# Mutations in a nanobody directed at a bacterial TIGR02293 family protein

The target is a putative toxin-antitoxin system antitoxin component of the TIGR02293 family.

Target sequence: MTTLESAVLDATRAEEQILSGIEWAEAEHLAGWLDISILRLAELLQIPPATMTRRKAQGRFTVNESERIVRLARLWFLACQATGSTPGARSWLKRPQYGLNGRVPLEVARLEVGARSVENLLQRIHYGILA

Starting nanobody, numbered sequentially along the chain: QVQLQESGGGLVQAGGSLRLSCAASGSLRRFLAVGWYRQAPGKLRELVAAIFISSKTNYADSVKGRFTISRDNAKNTVYLQMNSLKAEDTAVYYCNAIYFFFFSTQDYWGQGTQVTVSS

Modelled complex:
Amino acid sequence: MTTLESAVLDATRAEEQILSGIEWAEAEHLAGWLDISILRLAELLQIPPATMTRRKAQGRFTVNESERIVRLARLWFLACQATGSTPGARSWLKRPQYGLNGRVPLEVARLEVGARSVENLLQRIHYGILA
Amino acid sequence: QVQLQESGGGLVQAGGSLRLSCAASGSLRRFLAVGWYRQAPGKLRELVAAIFISSKTNYADSVKGRFTISRDNAKNTVYLQMNSLKAEDTAVYYCNAIYFFFFSTQDYWGQGTQVTVSS
């Protein structure tokens, strides 16, 4: 069984799952964690609605789409770690952040460079809590 | 730095039950995953059960339906309820917690507690 949790915890598992294609059910889990619709998730992943419908029927995502899914899942778990709770993670990811010049983390993370910025901010927040 | 201490192991007859506890010296609520691994003599250490920061649980196929992982964040403790024990469950059981540290994961391990299931 392959899960987004295993992909986030182990880079080798992430590579294997991305190359095989992330299963549709895992995208549903991710949308549930973030408390957003599948349509909103498709927008964040830059997947057109017609394509998203086809992926549901096919049961799996392409390599490029899977990479974006794992990237967003990683941000979810990092946010859970930094805030200490799932409601805190949801709120943090959906609200403007001073460390992103007032931008919203989920919006910034639509692009790879943005996702890296969000990840870096989450790690600085987390280490500041530890310090 | 978190320290983990297992307890609750021992000798039990097949078909019996044990409950393992893993007490942490600090808060567990920020760990990505906490759980249990086991290692029998001459075998590789294997995952038994994990509970993720999202509260989702994952079990090895060999223990599904028999073992239950839970946690009490107020007590900084993780539990493994082991029912319908079999001889193949005999192993040293280790508590594990996983944490993001910069761009990698860090593992914290307990010292282990022996579980022996007799026929």

All structures and binding effects described here are computed predictions rather than experimental measurements.

## 1. Tyr99 to Asn

The first design replaces the nanobody's aromatic Tyr99, in CDR3, with a small amide. The starting nanobody, which serves as the parent sequence, cannot be placed reliably on the target, so the tyrosine's partners are unknown. Predicted affinity decreases, and the mutation is discarded. The placement remains uncertain, leaving the cause open.

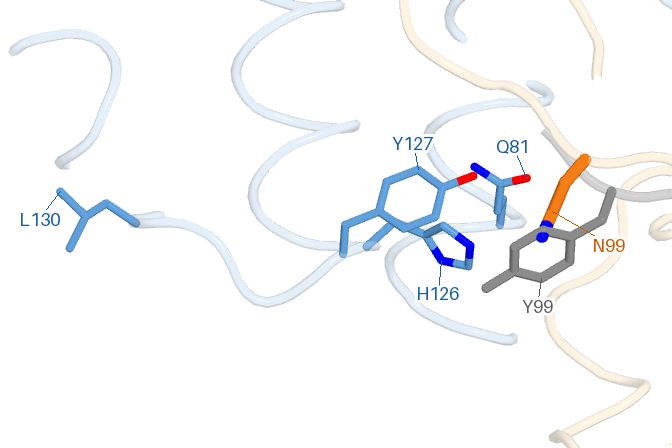
Tyr99 to Asn, with the old side chain in gray, the new one in orange, and target Gln81, His126, Tyr127 and Leu130 in blue. Throughout, dashed lines are the polar contacts of just the one model drawn; only those that persist from model to model count as bonds in the text.

## 2. Ser55 to Gly

This mutation removes the side chain of Ser55, a CDR2 residue with no established contacts. Predicted binding is essentially unchanged, and serine stays. Any added flexibility fails to settle the nanobody on the target.

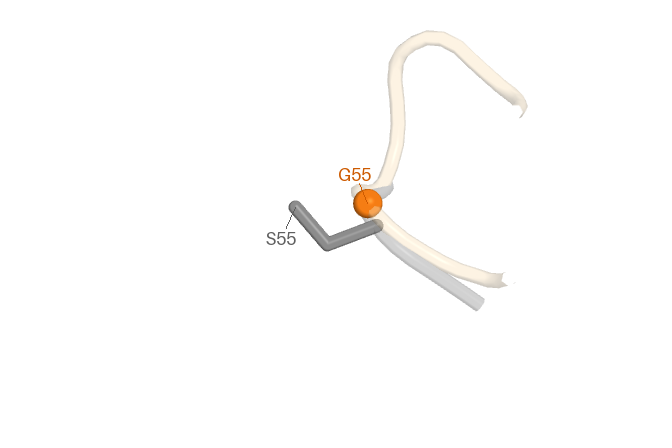
Ser55 to Gly, with no target residue near enough to be drawn.

## 3. Ile53 to Leu

Ile53 in CDR2, whose partners are undefined, becomes its isomer leucine. The modelled interaction gets weaker, so isoleucine is retained. Because both residues are hydrophobic, shape may matter here, although no dependable pose supports that inference.

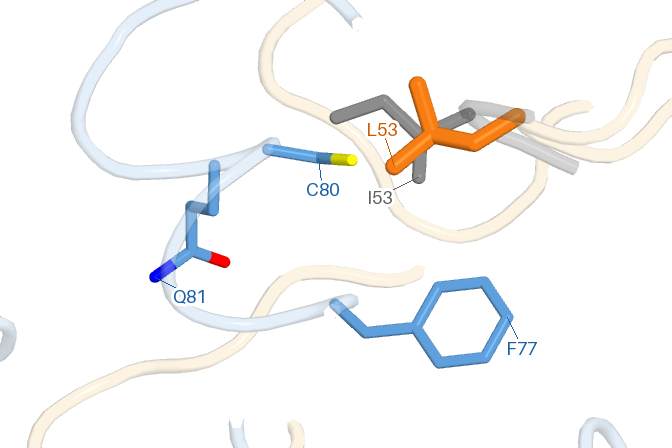
Ile53 to Leu beside target Phe77, Cys80 and Gln81.

## 4. Phe100 to Ser

In CDR3, Phe100 has no assignable contacts and gives way to a small, polar serine. Predicted binding is weaker, and the design is set aside. Lost hydrophobic surface is a plausible cause, but the binding geometry is still unresolved.

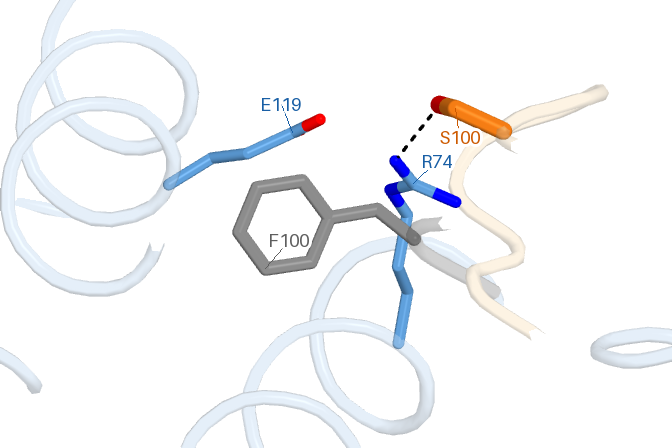
Phe100 to Ser near target Arg74 and Glu119, with the old binder superimposed on the new pose.

## 5. Phe103 to Leu

Phe103, another CDR3 residue without known partners, trades its ring for a smaller aliphatic group. This decreases predicted affinity, and phenylalanine remains. No trustworthy contacts are available to explain the loss.

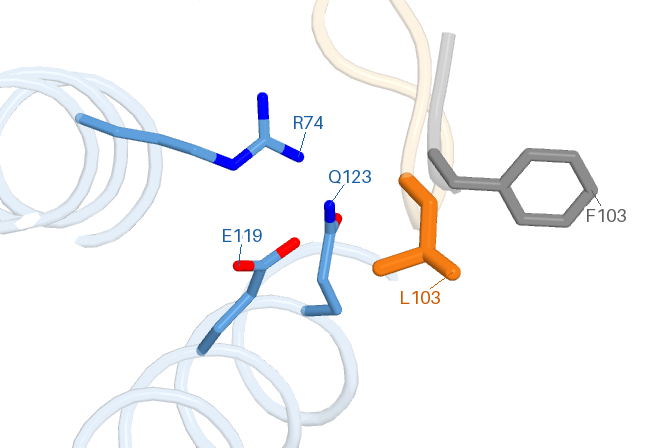
Phe103 to Leu near target Arg74, Glu119 and Gln123.

## 6. Arg30 to Pro

Proline replaces Arg30 in CDR1, where contacts cannot yet be assigned. Predicted binding is weaker, and the parent sequence stands. Proline removes a long hydrogen-bond donor and constrains the backbone; with the pose uncertain, either could be responsible.

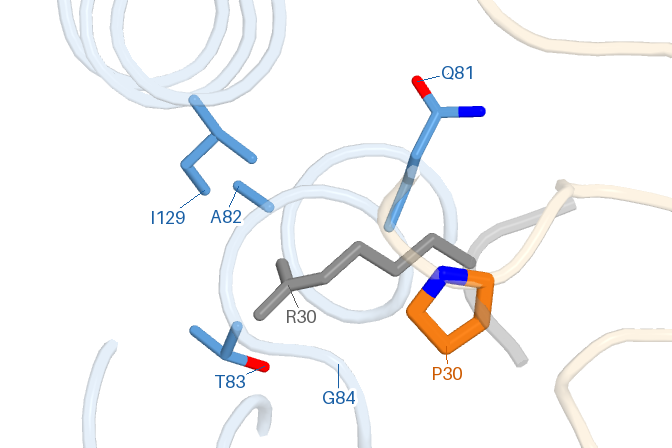
Arg30 to Pro beside target Gln81, Ala82, Thr83, Gly84 and Ile129.

## 7. Phe52 to Tyr

This design adds a hydroxyl to Phe52, a CDR2 residue whose surroundings are undetermined. The modelled interaction stays about the same, and the mutation is not adopted. The hydroxyl brings no better-defined complex.

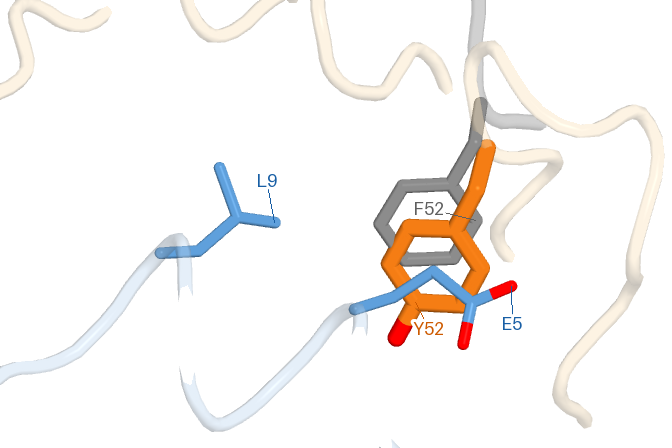
Phe52 to Tyr near target Glu5 and Leu9.

## 8. Lys56 to Ser, Phe100 to Leu and Phe102 to Tyr

One CDR2 residue and two CDR3 residues change together, none with established partners. Predicted affinity increases, and this design becomes the parent sequence.

The complex is now well defined. Ser56 hydrogen-bonds to target Glu5. Leu100 rests against target Val8 and Leu78, while its backbone bonds to Gln81. Tyr102 lies against target Gln123 and forms a backbone hydrogen bond to Arg74. Leucine plausibly suits its aliphatic neighbours, and serine its carboxylate partner, but no single mutation can be credited.

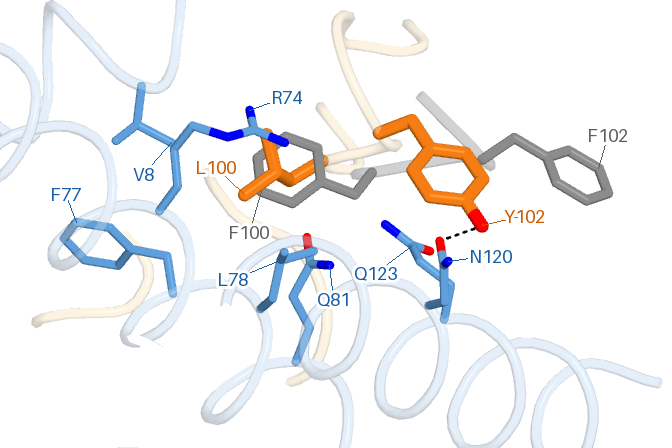
Phe100 to Leu and Phe102 to Tyr among target Val8, Arg74, Phe77, Leu78, Gln81, Asn120 and Gln123.

## 9. Ser104 to Gly

Ser104 in CDR3, which makes no consistent target contact, is reduced to glycine. The modelled interaction gets stronger, and the mutation is carried forward. Gly104 only grazes target Arg74, but the backbone of nanobody Phe101 gains a hydrogen bond to that arginine. Glycine's conformational freedom may let the loop present its main chain more favorably.

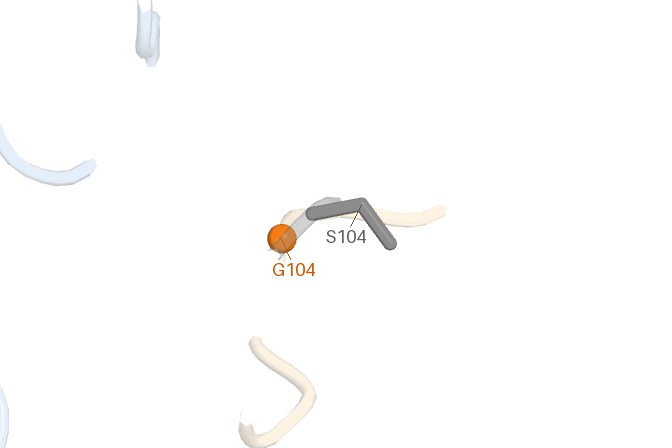
Ser104 to Gly, with no target residue within drawing range.

## 10. Ile53 to Val

Ile53 now sits against target Phe77, Cys80 and Gln81, and valine shortens it by one carbon. Predicted affinity decreases, so the parent sequence is kept. Val53 no longer reaches Gln81, and nanobody Arg30 loses its hydrogen bond to the Gln81 backbone while gaining one to target His126. Since leucine is also unfavorable in design 3, the site probably prefers isoleucine's combination of length and branching.

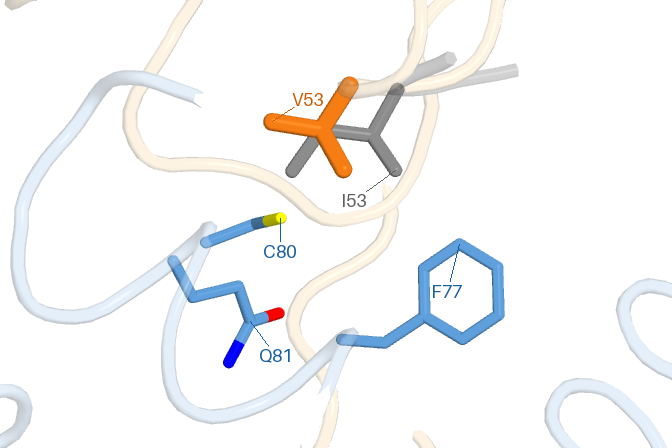
Ile53 to Val beside target Phe77, Cys80 and Gln81.

## 11. Arg30 to Ser

Arg30 hydrogen-bonds to the backbone of target Gln81 and Ala82 and lies against Gly84. With serine in its place, predicted binding is weaker, and arginine is retained. Ser30 merely brushes target Gln81 and His126. Arginine can donate hydrogen bonds to exposed carbonyls at a helix end, and neither serine nor proline has that reach, which could explain both results.

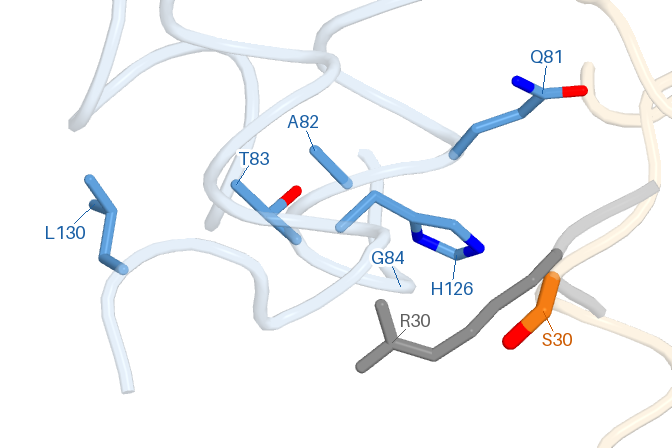
Arg30 to Ser near target Gln81, Ala82, Thr83, Gly84 and His126.

## 12. Ala33 to Leu and Ser54 to Ala

Ala33 in CDR1 lightly contacts target Leu9, and Ser54 in CDR2 hydrogen-bonds to target Glu5. Mutating both leaves predicted affinity about level, and neither change is kept. Leu33 only skims target Met1 and Leu9, while Ala54 exchanges the hydrogen bond for contact with target Trp76. The gains and losses may cancel.

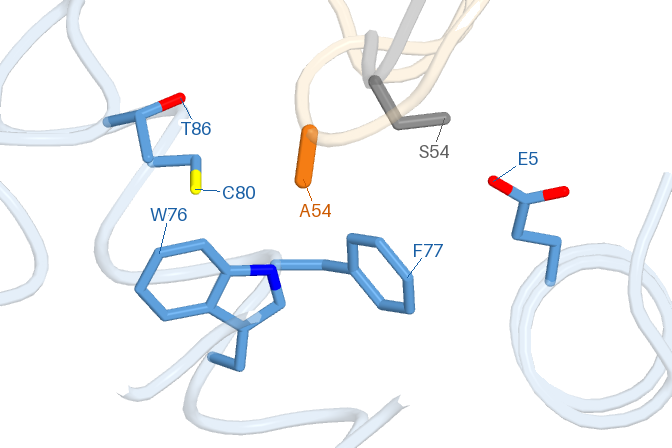
Ser54 to Ala with target Glu5, Trp76, Phe77, Cys80 and Thr86.

## 13. Phe52 to Leu and Ile98 to Arg

Phe52 covers target Met1, Glu5, Leu9 and Phe77, while Ile98 in CDR3 leans on Leu9. Predicted binding is stronger with the two mutations, and both enter the parent sequence.

Leu52 keeps those contacts except Phe77. Arg98 hydrogen-bonds to the backbone of target Leu9, and nanobody Thr105 loses contact with that leucine. The new bond may outweigh the reduced nonpolar contact, or Leu52 may fit more comfortably; the design does not separate these effects.

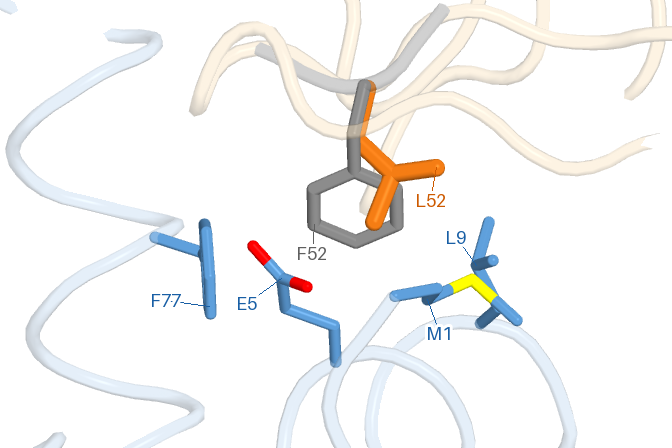
Phe52 to Leu among target Met1, Glu5, Leu9 and Phe77.

## 14. Ala33 to Phe, Leu52 to Val and Asn58 to Phe

In the parent sequence, Ala33 grazes target Leu9, Leu52 contacts Met1, Glu5 and Leu9, and Asn58 in CDR2 touches Met1. The modelled interaction gets weaker, and all three mutations are dropped.

Each new side chain contacts only target Met1. Nanobody Leu32 loses target Val8 and its bond to Gln81, and Ile53 also loses Gln81, although Tyr102 gains contact with target Gln123. Added bulk near the target's N-terminus may displace the loops, or valine may be too short.

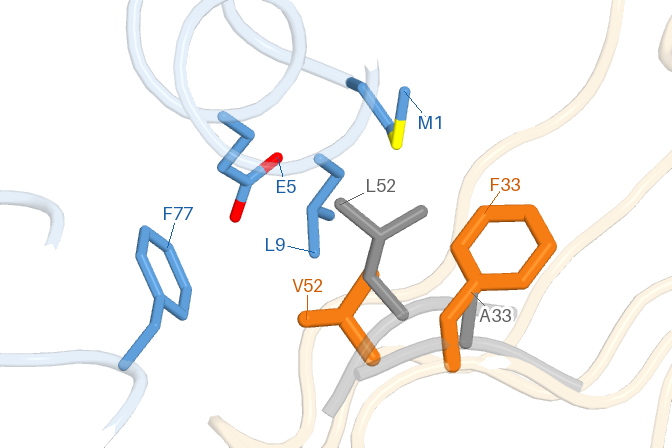
Leu52 to Val and Ala33 to Phe near target Met1, Glu5, Leu9 and Phe77.

## 15. Leu52 to Met and Leu100 to Ile

Leu52 meets target Met1, Glu5 and Leu9. Leu100 nestles among target Val8, Phe77 and Leu78, with its backbone bonded to Gln81. Predicted affinity decreases sharply, and both leucines stay.

Met52 adds contact with Phe77, but Ile100 loses Val8 and Phe77, keeping only Leu78 and the Gln81 bond. Nanobody Arg98 still touches target Leu9 but loses its hydrogen bond. Isoleucine's branching close to the backbone may fit this patch poorly, though methionine could share the blame.

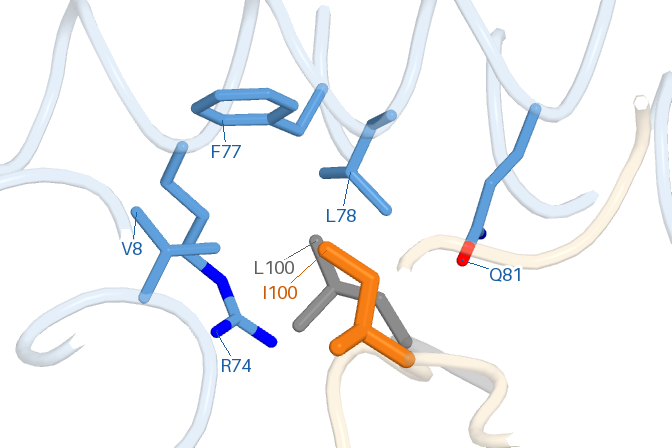
Leu100 to Ile among target Val8, Arg74, Phe77, Leu78 and Gln81.

## 16. Leu100 to Tyr and Phe101 to His

Leu100 occupies the patch formed by target Val8, Phe77 and Leu78, and the Phe101 backbone bonds to target Arg74. Both receive polar rings. Predicted binding is far weaker, and the design is abandoned. The nanobody can no longer be placed reliably. Tyrosine may be too bulky for the patch, or histidine may replace useful hydrophobic surface.

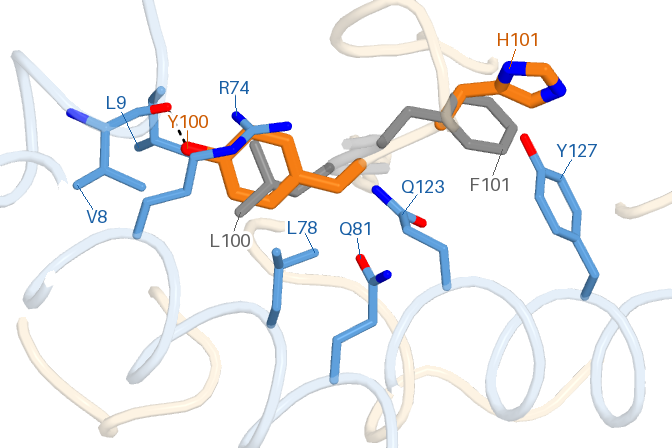
Leu100 to Tyr and Phe101 to His near target Val8, Leu9, Arg74, Leu78, Gln81, Gln123 and Tyr127.

## 17. Phe31 to Ile

Phe31 in CDR1, which makes only glancing contact with target Gln81, becomes isoleucine. Predicted affinity increases, and the mutation is kept. Ile31 has no steady target partner, but nanobody Arg29 gains contact with target Gly84, while Tyr102 loses target Arg116. The contacts do not clearly explain the gain, which may reflect an adjustment of CDR1.

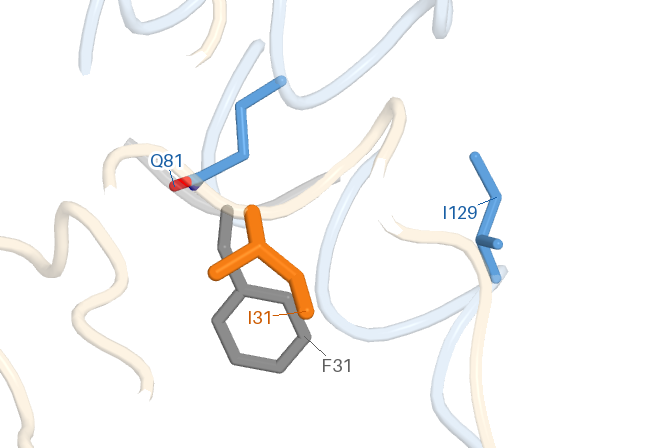
Phe31 to Ile near target Gln81 and Ile129.

## What the predictions favor against this target

Design 17 is the best overall, combining the mutations of designs 8, 9, 13 and 17. Its predicted binding is much stronger than that of the starting nanobody, and its interface is modelled with confidence.

Final sequence: QVQLQESGGGLVQAGGSLRLSCAASGSLRRILAVGWYRQAPGKLRELVAAILISSSTNYADSVKGRFTISRDNAKNTVYLQMNSLKAEDTAVYYCNARYLFYFGTQDYWGQGTQVTVSS

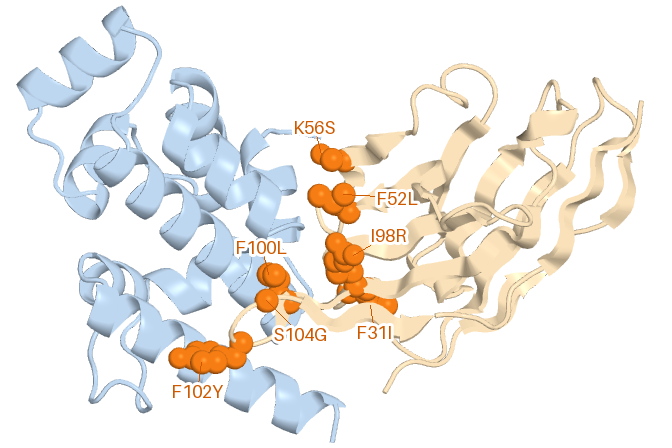
The final complex, with the target in pale blue, the nanobody in pale orange, and side chains that differ from the start as orange spheres.

The predictions favor aliphatic side chains of particular shapes on the target's hydrophobic helical surface. Nanobody Leu32, Leu52, Ile53 and Leu100 together cover target Val8, Leu9, Phe77, Leu78 and Cys80. Isoleucine is preferred at position 53, while support for leucine at 52 and 100 comes from combined mutations.

Around this core, the predictions favor hydrogen-bond donors. Arg30 reaches the backbone of target Ala82 and Thr83, Arg98 reaches that of Leu9, and Ser54 and Ser56 bond to target Glu5. The aromatic CDR3 residues Tyr99, Phe101 and Tyr102 lie along the target helix running from Glu119 to Tyr127. Glycine at 104 appears to help the loop offer its backbone to target Arg74, and isoleucine is preferred to phenylalanine at 31 despite lacking a steady contact.

The predictions disfavor shortening Arg30, reshaping Ile53, removing the rings at 99 or 103, and placing serine at 100. Added bulk near target Met1 shows no predicted benefit in the combinations tried. The largest predicted losses come from paired mutations that replace Leu100, making it the residue to alter with most caution.